# Substitutions in a nanobody directed at a eukaryotic target

The target was a eukaryotic ribosomal protein/NADH dehydrogenase domain-containing protein.

Target sequence: MSFAKAFSPALREIRILCSQTGPASAGTRQFIQNNYLTIKQHNPDLPVLIREATGTPARVFARFEKGQEKHVELENVPAKDVESQILKLLQA

Starting nanobody, numbered sequentially along the chain: QLQLVESGGGLVQAGGSMRLSCAASGSISFYEMGWHRQAPGKQRELVAAILNDGTRYDDSVKGRFTISRDNTKNTVYLQMNSLKVEDTAVYYCARKSIFESDPRVYWGQGTQVTVSS

A model of the two together, with the target as the first chain:
Amino acid sequence: MSFAKAFSPALREIRILCSQTGPASAGTRQFIQNNYLTIKQHNPDLPVLIREATGTPARVFARFEKGQEKHVELENVPAKDVESQILKLLQA
Amino acid sequence: QLQLVESGGGLVQAGGSMRLSCAASGSISFYEMGWHRQAPGKQRELVAAILNDGTRYDDSVKGRFTISRDNTKNTVYLQMNSLKVEDTAVYYCARKSIFESDPRVYWGQGTQVTVSS
Repeated sequence: MSFAKAFSPALREIRILCSQTGPASAGTRQFIQNNYLTIKQHNPDLPVLIREATGTPARVFARFEKGQEKHVELENVPAKDVESQILKLLQA
Repeated sequence: QLQLVESGGGLVQAGGSMRLSCAASGSISFYEMGWHRQAPGKQRELVAAILNDGTRYDDSVKGRFTISRDNTKNTVYLQMNSLKVEDTAVYYCARKSIFESDPRVYWGQGTQVTVSS
């Protein structure tokens, strides 16, 4: 089942902040490993930016049209819960 | 220093199949691994990429080429079926971090694939 099918048509950018190491970002790193290329394949014009979050908690920002931006906190969230939280964010 | 060594290239008839291998001297886990190709007089272009079990293909090879990996051998493969003369190129293996802050791409030396009609 492809995660990337159900994004809001108003979605303009995804930013993912996580550490490259450590247990607190492990769920977010697993989400990236499982979904990043599929998202890019199905959404070739959608920027998906992955940034090192040294000193800050893991989180994902979604920017939408009309100046809307939302985020979800993912620090220490298990991989299976990360997918559902990100999907909810991106469908807004 | 990470080294990538491609193998499996050579001469093949149009309609044929070929499998390329890329052996890495270090881990390929959590890195975007990819095959690129460069035909004479053209820019190097992405052919296929893999990260874990997720894949991405250029439209010109979709349905004909399959990228895969074996993390226990630190090896990436490109299965090329239904080859066309237009697939003739030097094929390069690449390893890239998915983090923006690390833009470095490691390249192999390339392996020639020649498709004859």

All structures and outcomes described here were predicted computationally, and none was measured in an experiment.

## 1. F99Q

With F99Q in CDR3, the nanobody ranked far below the starting design, which was retained. F99 had rested against target C18, Q20, I50, R51 and E52, mostly strand residues, whereas the variant could not be placed reliably. A flexible, polar amide was probably a poor replacement for a broad aromatic face on this surface.

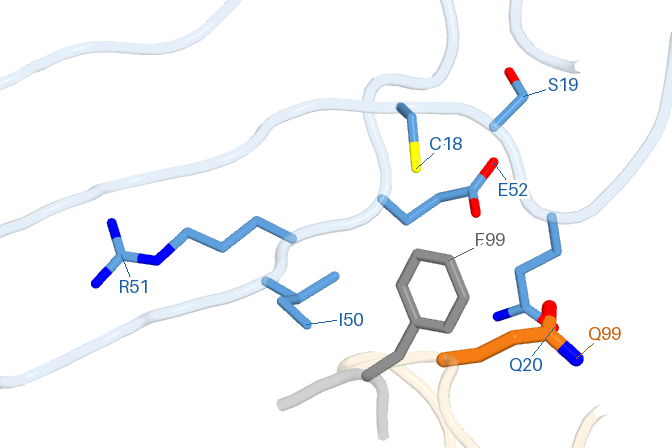
F99Q overlaid on the earlier design's pose, with the old side chain gray, the new one orange and target C18, Q20, I50, R51 and E52 blue. Here and below, any dashes link polar atoms that lie close in one sampled model; the description keeps to bonds found in a majority of the models.

## 2. L51G+G54E

The CDR2 pair L51G+G54E made the modelled interaction much weaker and was dropped. Binder L51 had nestled among the helical target residues I32, Q33, Y36 and L37, while G54 only grazed L37. No dependable binding mode emerged. Losing the leucine's hydrophobic packing was a plausible cause, but its effect could not be separated from that of the added glutamate.

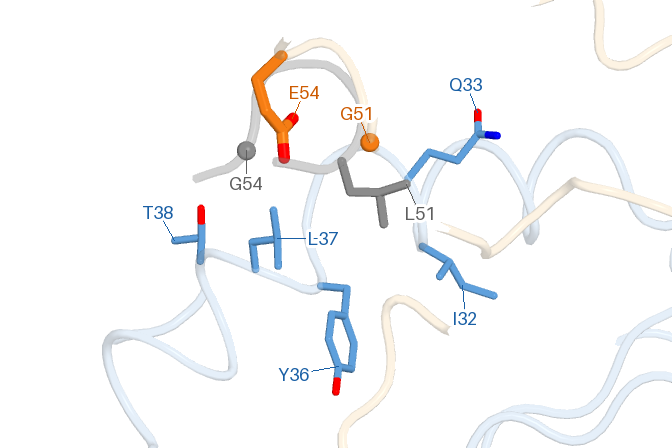
L51G+G54E beside target I32, Q33, Y36, L37 and T38.

## 3. E100R

E100R, in CDR3, was expected to hurt severely and was not kept. The glutamate had packed against target R51, formed a salt bridge with it and shared a backbone hydrogen bond with target I50. The variant's placement was uncertain, but reversing the charge presumably turned attraction to R51 into repulsion.

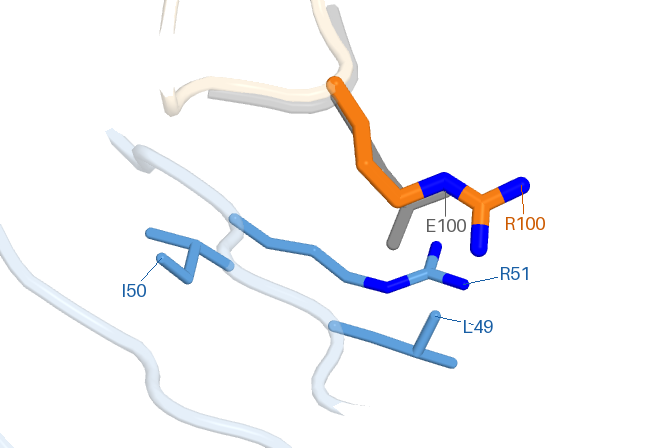
E100R with target L49, I50 and R51.

## 4. L51E

The design carrying L51E ranked much lower than the start, which remained the best design so far. No reliable arrangement replaced the leucine's contacts with target I32, Q33, Y36 and L37. Burying a carboxylate in this largely nonpolar patch would likely strip it of water without supplying a compensating charge.

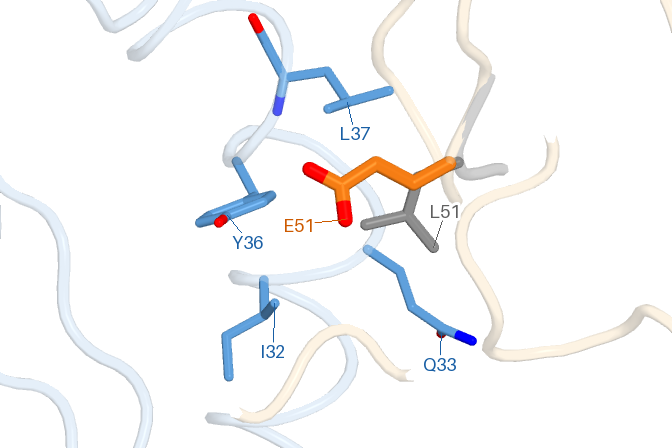
L51E superimposed on the earlier design's pose, near target I32, Q33, Y36 and L37.

## 5. N52G

N52G in CDR2 strengthened the modelled interaction and was carried forward. The asparagine had lain against target Q33 and hydrogen-bonded to N34, while glycine kept only a glancing contact with Q33. These losses did not explain the gain. Glycine may have let the loop adopt a less strained conformation next to binder L51.

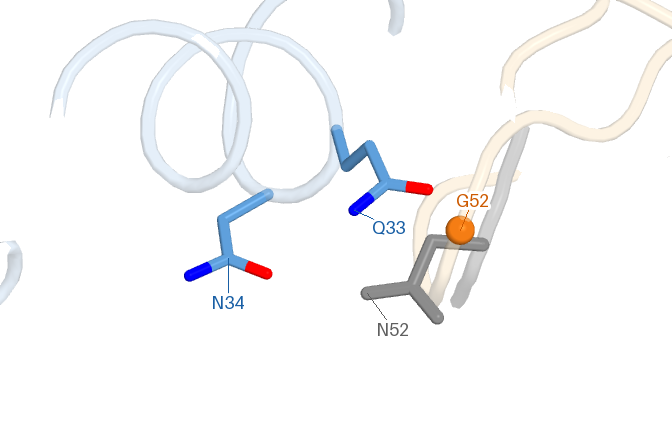
N52G next to target Q33 and N34.

## 6. Y31T

Adding Y31T in CDR1 lowered the ranking relative to the N52G design, so the tyrosine stayed. It had just brushed target Q20, and threonine made no persistent target contact. So marginal a contact hardly accounted for the decline, and the ring may also have supported the nanobody's own loops.

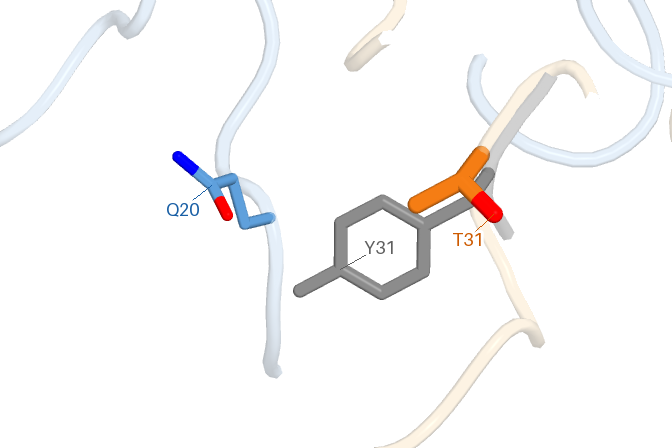
Y31T alongside target Q20.

## 7. T55F+R56F

T55F+R56F in CDR2 left the ranking essentially unchanged and was not adopted. Binder T55 had skimmed target L37, and F55 skimmed both L37 and Q41. At position 56, phenylalanine leaned on target Q41 as arginine had. The rings apparently found little additional surface to cover, although opposing effects could have cancelled.

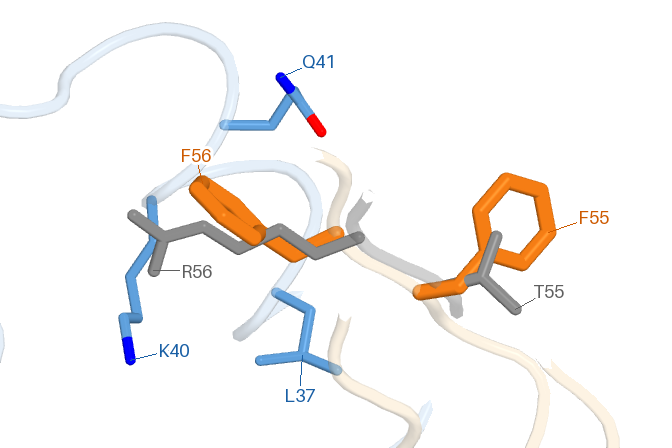
T55F+R56F with target L37, K40 and Q41.

## 8. L51I

The modelled interaction became weaker with L51I, and leucine was retained. Isoleucine still met target Q33, Y36 and L37 but no longer reached I32, and a new contact between binder R56 and target L37 did not make up the difference. Since the isomers are similarly hydrophobic, shape probably mattered, with branching near the backbone suiting this patch less well.

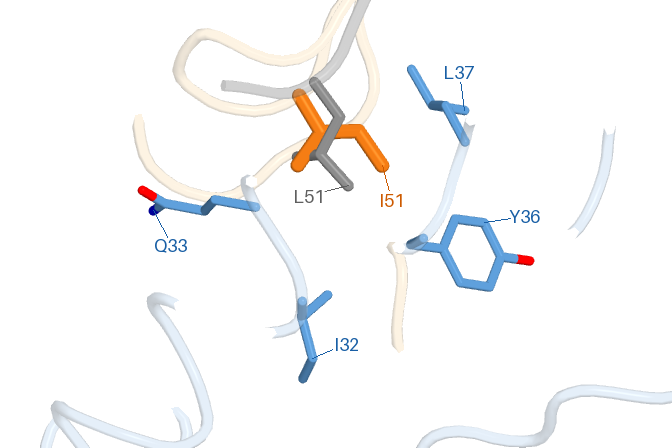
L51I among target I32, Q33, Y36 and L37.

## 9. E32D

E32D in CDR1 ranked far below the best design so far and was discarded. Binder E32 had lain against target L37, and the aspartate variant had no well-defined position on the target. Because the charge was preserved, the result suggested a need for glutamate's extra methylene group, perhaps to reach the leucine.

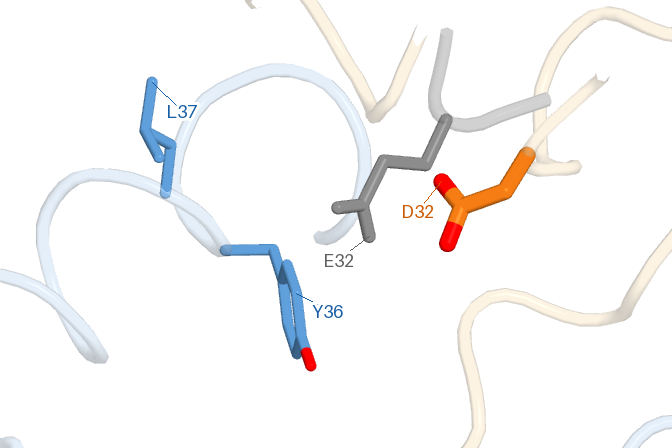
E32D near target Y36 and L37.

## 10. L51W

L51W was predicted to hurt greatly and was also set aside. Leucine had fitted against target I32, Q33, Y36 and L37, but tryptophan gave no trustworthy model of the complex. The indole was probably too bulky. Together with the glutamate and isoleucine results, this pointed to a site selective for size, polarity and shape.

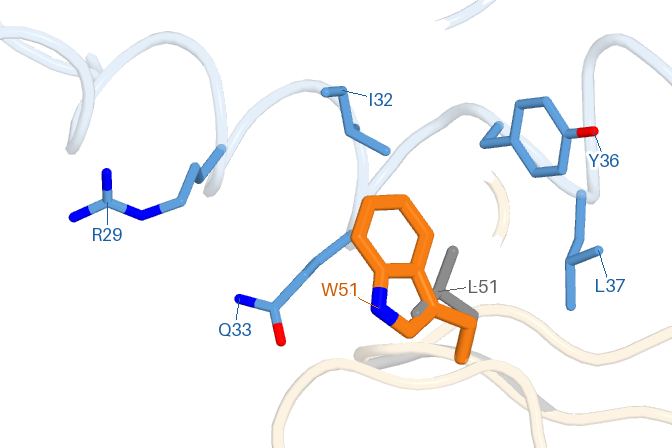
L51W laid onto the earlier design's pose, with target R29, I32, Q33, Y36 and L37.

## 11. G54W+F99M

Combining G54W in CDR2 with F99M in CDR3 sharply weakened the modelled interaction, and neither was kept. Binder G54 had lightly touched target Q33 and L37, while F99 covered C18, Q20, I50, R51 and E52. The variant's contacts could not be assigned with confidence. Crowding at position 54, loss of the ring at 99, or both could have been responsible.

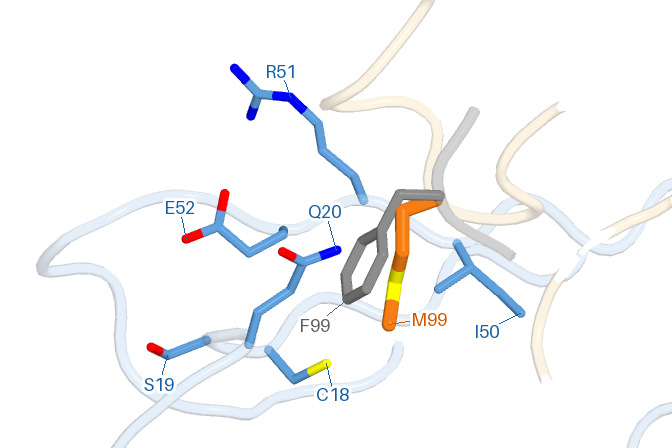
F99M beside target C18, Q20, I50, R51 and E52.

## 12. F99W

F99W ranked higher and joined N52G in the best design so far. Tryptophan engaged the same target residues as phenylalanine, namely C18, Q20, I50, R51 and E52, and binder R56 gained packing against target K40. The larger aromatic face may have covered this surface more fully, a reading consistent with the poor results for the designs bearing glutamine or methionine here.

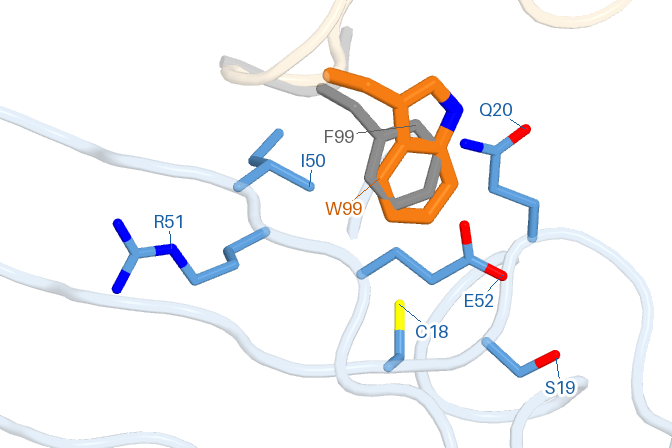
F99W against target C18, Q20, I50, R51 and E52.

## 13. G54V

On this new background, G54V was expected to hurt, and glycine was retained. Valine exchanged faint contacts with target Q33 and L37 for packing against N34. Elsewhere, binder F30 and I98 picked up target I32 and Y36, respectively, and binder E32 formed a salt bridge with target K40. However, binder R56 left K40, and binder Y57 lost its backbone hydrogen bond to target Q41. A side chain at position 54 seemed to shift the interface into a less favorable arrangement despite the new contacts.

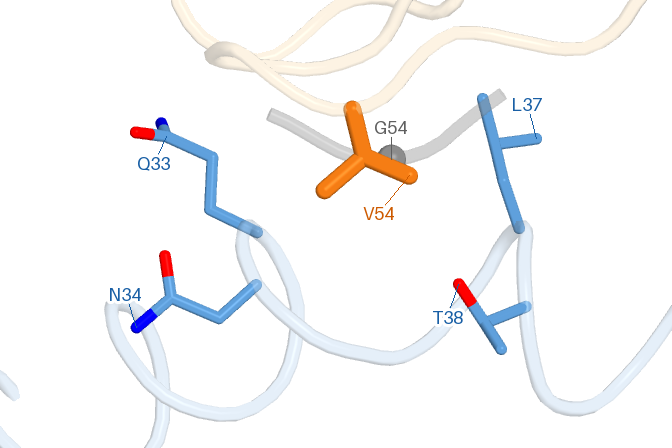
G54V with target Q33, N34, L37 and T38.

## 14. I50V

The substitution I50V in the nanobody's CDR2 made no appreciable difference to the ranking and was not carried forward. Both side chains only grazed target L37, so the deleted carbon probably contributed little to the interface.

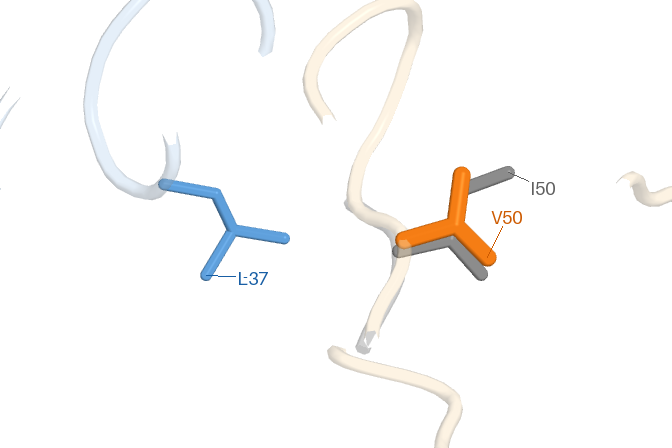
Binder I50V next to target L37.

## 15. E32W+A49M

A much lower ranking followed E32W+A49M, spanning CDR1 and CDR2, and the pair was rejected. Binder E32 had rested on target L37, which A49 scarcely reached, and the variant found no convincing placement. Enlarging both residues may have overcrowded the space around that leucine, though neither substitution was assessed alone.

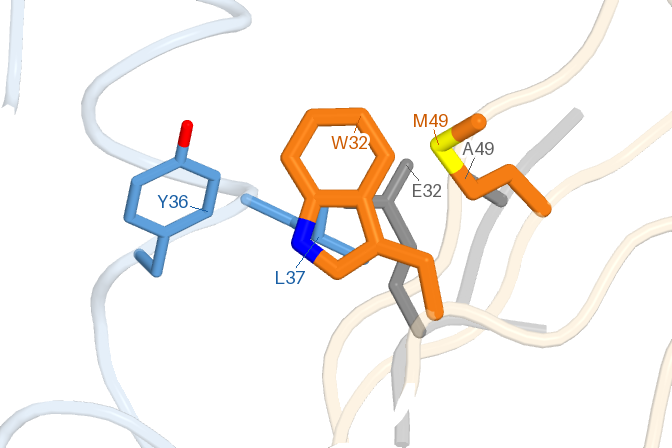
E32W+A49M near target Y36 and L37.

## 16. Y57Q+I98V

With Y57Q+I98V, in CDR2 and CDR3, the modelled interaction grew stronger, and both were kept. Binder Q57 preserved the backbone hydrogen bond to target Q41, V98 packed against target I50 as isoleucine had, and binder F30 gained contact with target I32. The smaller side chains may have let the loops settle more closely, but their unchanged contacts did not explain the gain, and neither could be credited individually.

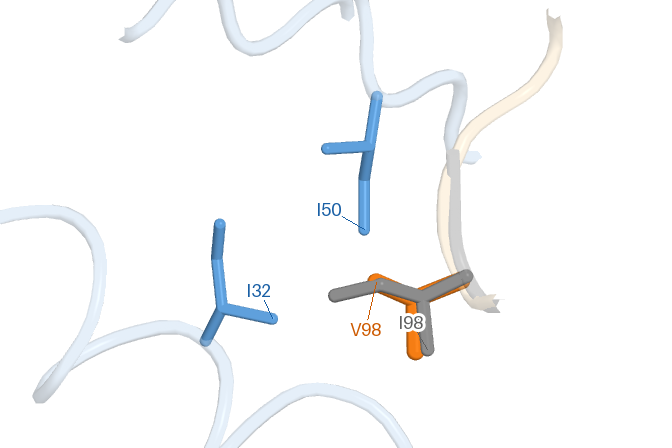
I98V with target I32 and I50.

## The final design and the target's preferences

The best design overall carried N52G+Y57Q+I98V+F99W. It ranked far above the start, and its interface was predicted with confidence.

Final sequence: QLQLVESGGGLVQAGGSMRLSCAASGSISFYEMGWHRQAPGKQRELVAAILGDGTRQDDSVKGRFTISRDNTKNTVYLQMNSLKVEDTAVYYCARKSVWESDPRVYWGQGTQVTVSS

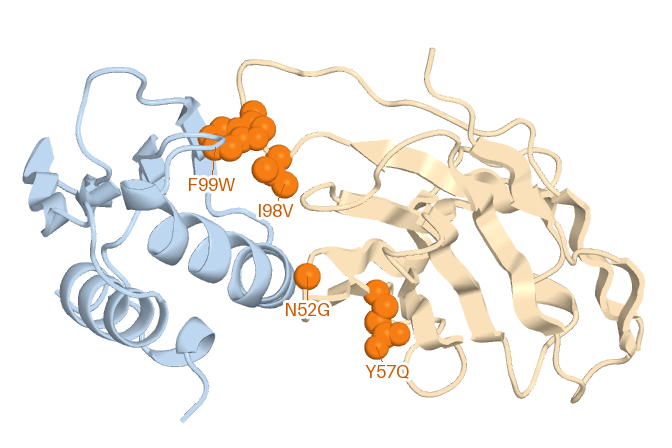
The whole final complex, with the target pale blue, the binder pale orange and the side chains that differ from the start as orange spheres.

Against the target's strands, the predictions favored a large aromatic residue at binder position 99, with tryptophan ahead of phenylalanine. They also favored glutamate at 100, which paired with target R51 while its backbone bonded to target I50. A small aliphatic residue at binder position 98 sufficed to pack on that same isoleucine.

On the helical surface, they favored leucine at binder position 51, set among target I32, Q33, Y36 and L37, together with glycines at 52 and 54 and glutamate at 32 against target L37. Binder F30 completed this side by covering target R29, I32 and Q33, while binder R56 lay on K40 and Q41. Position 57 supplied a backbone hydrogen bond to target Q41, and glutamine there was assessed only together with V98.

The predictions argued against charge, added bulk or early branching at binder position 51, glutamine at 99, charge reversal at 100, a shorter acid at 32, threonine at 31 and valine at 54. Paired aromatic rings at 55 and 56, or valine at 50, offered no expected benefit.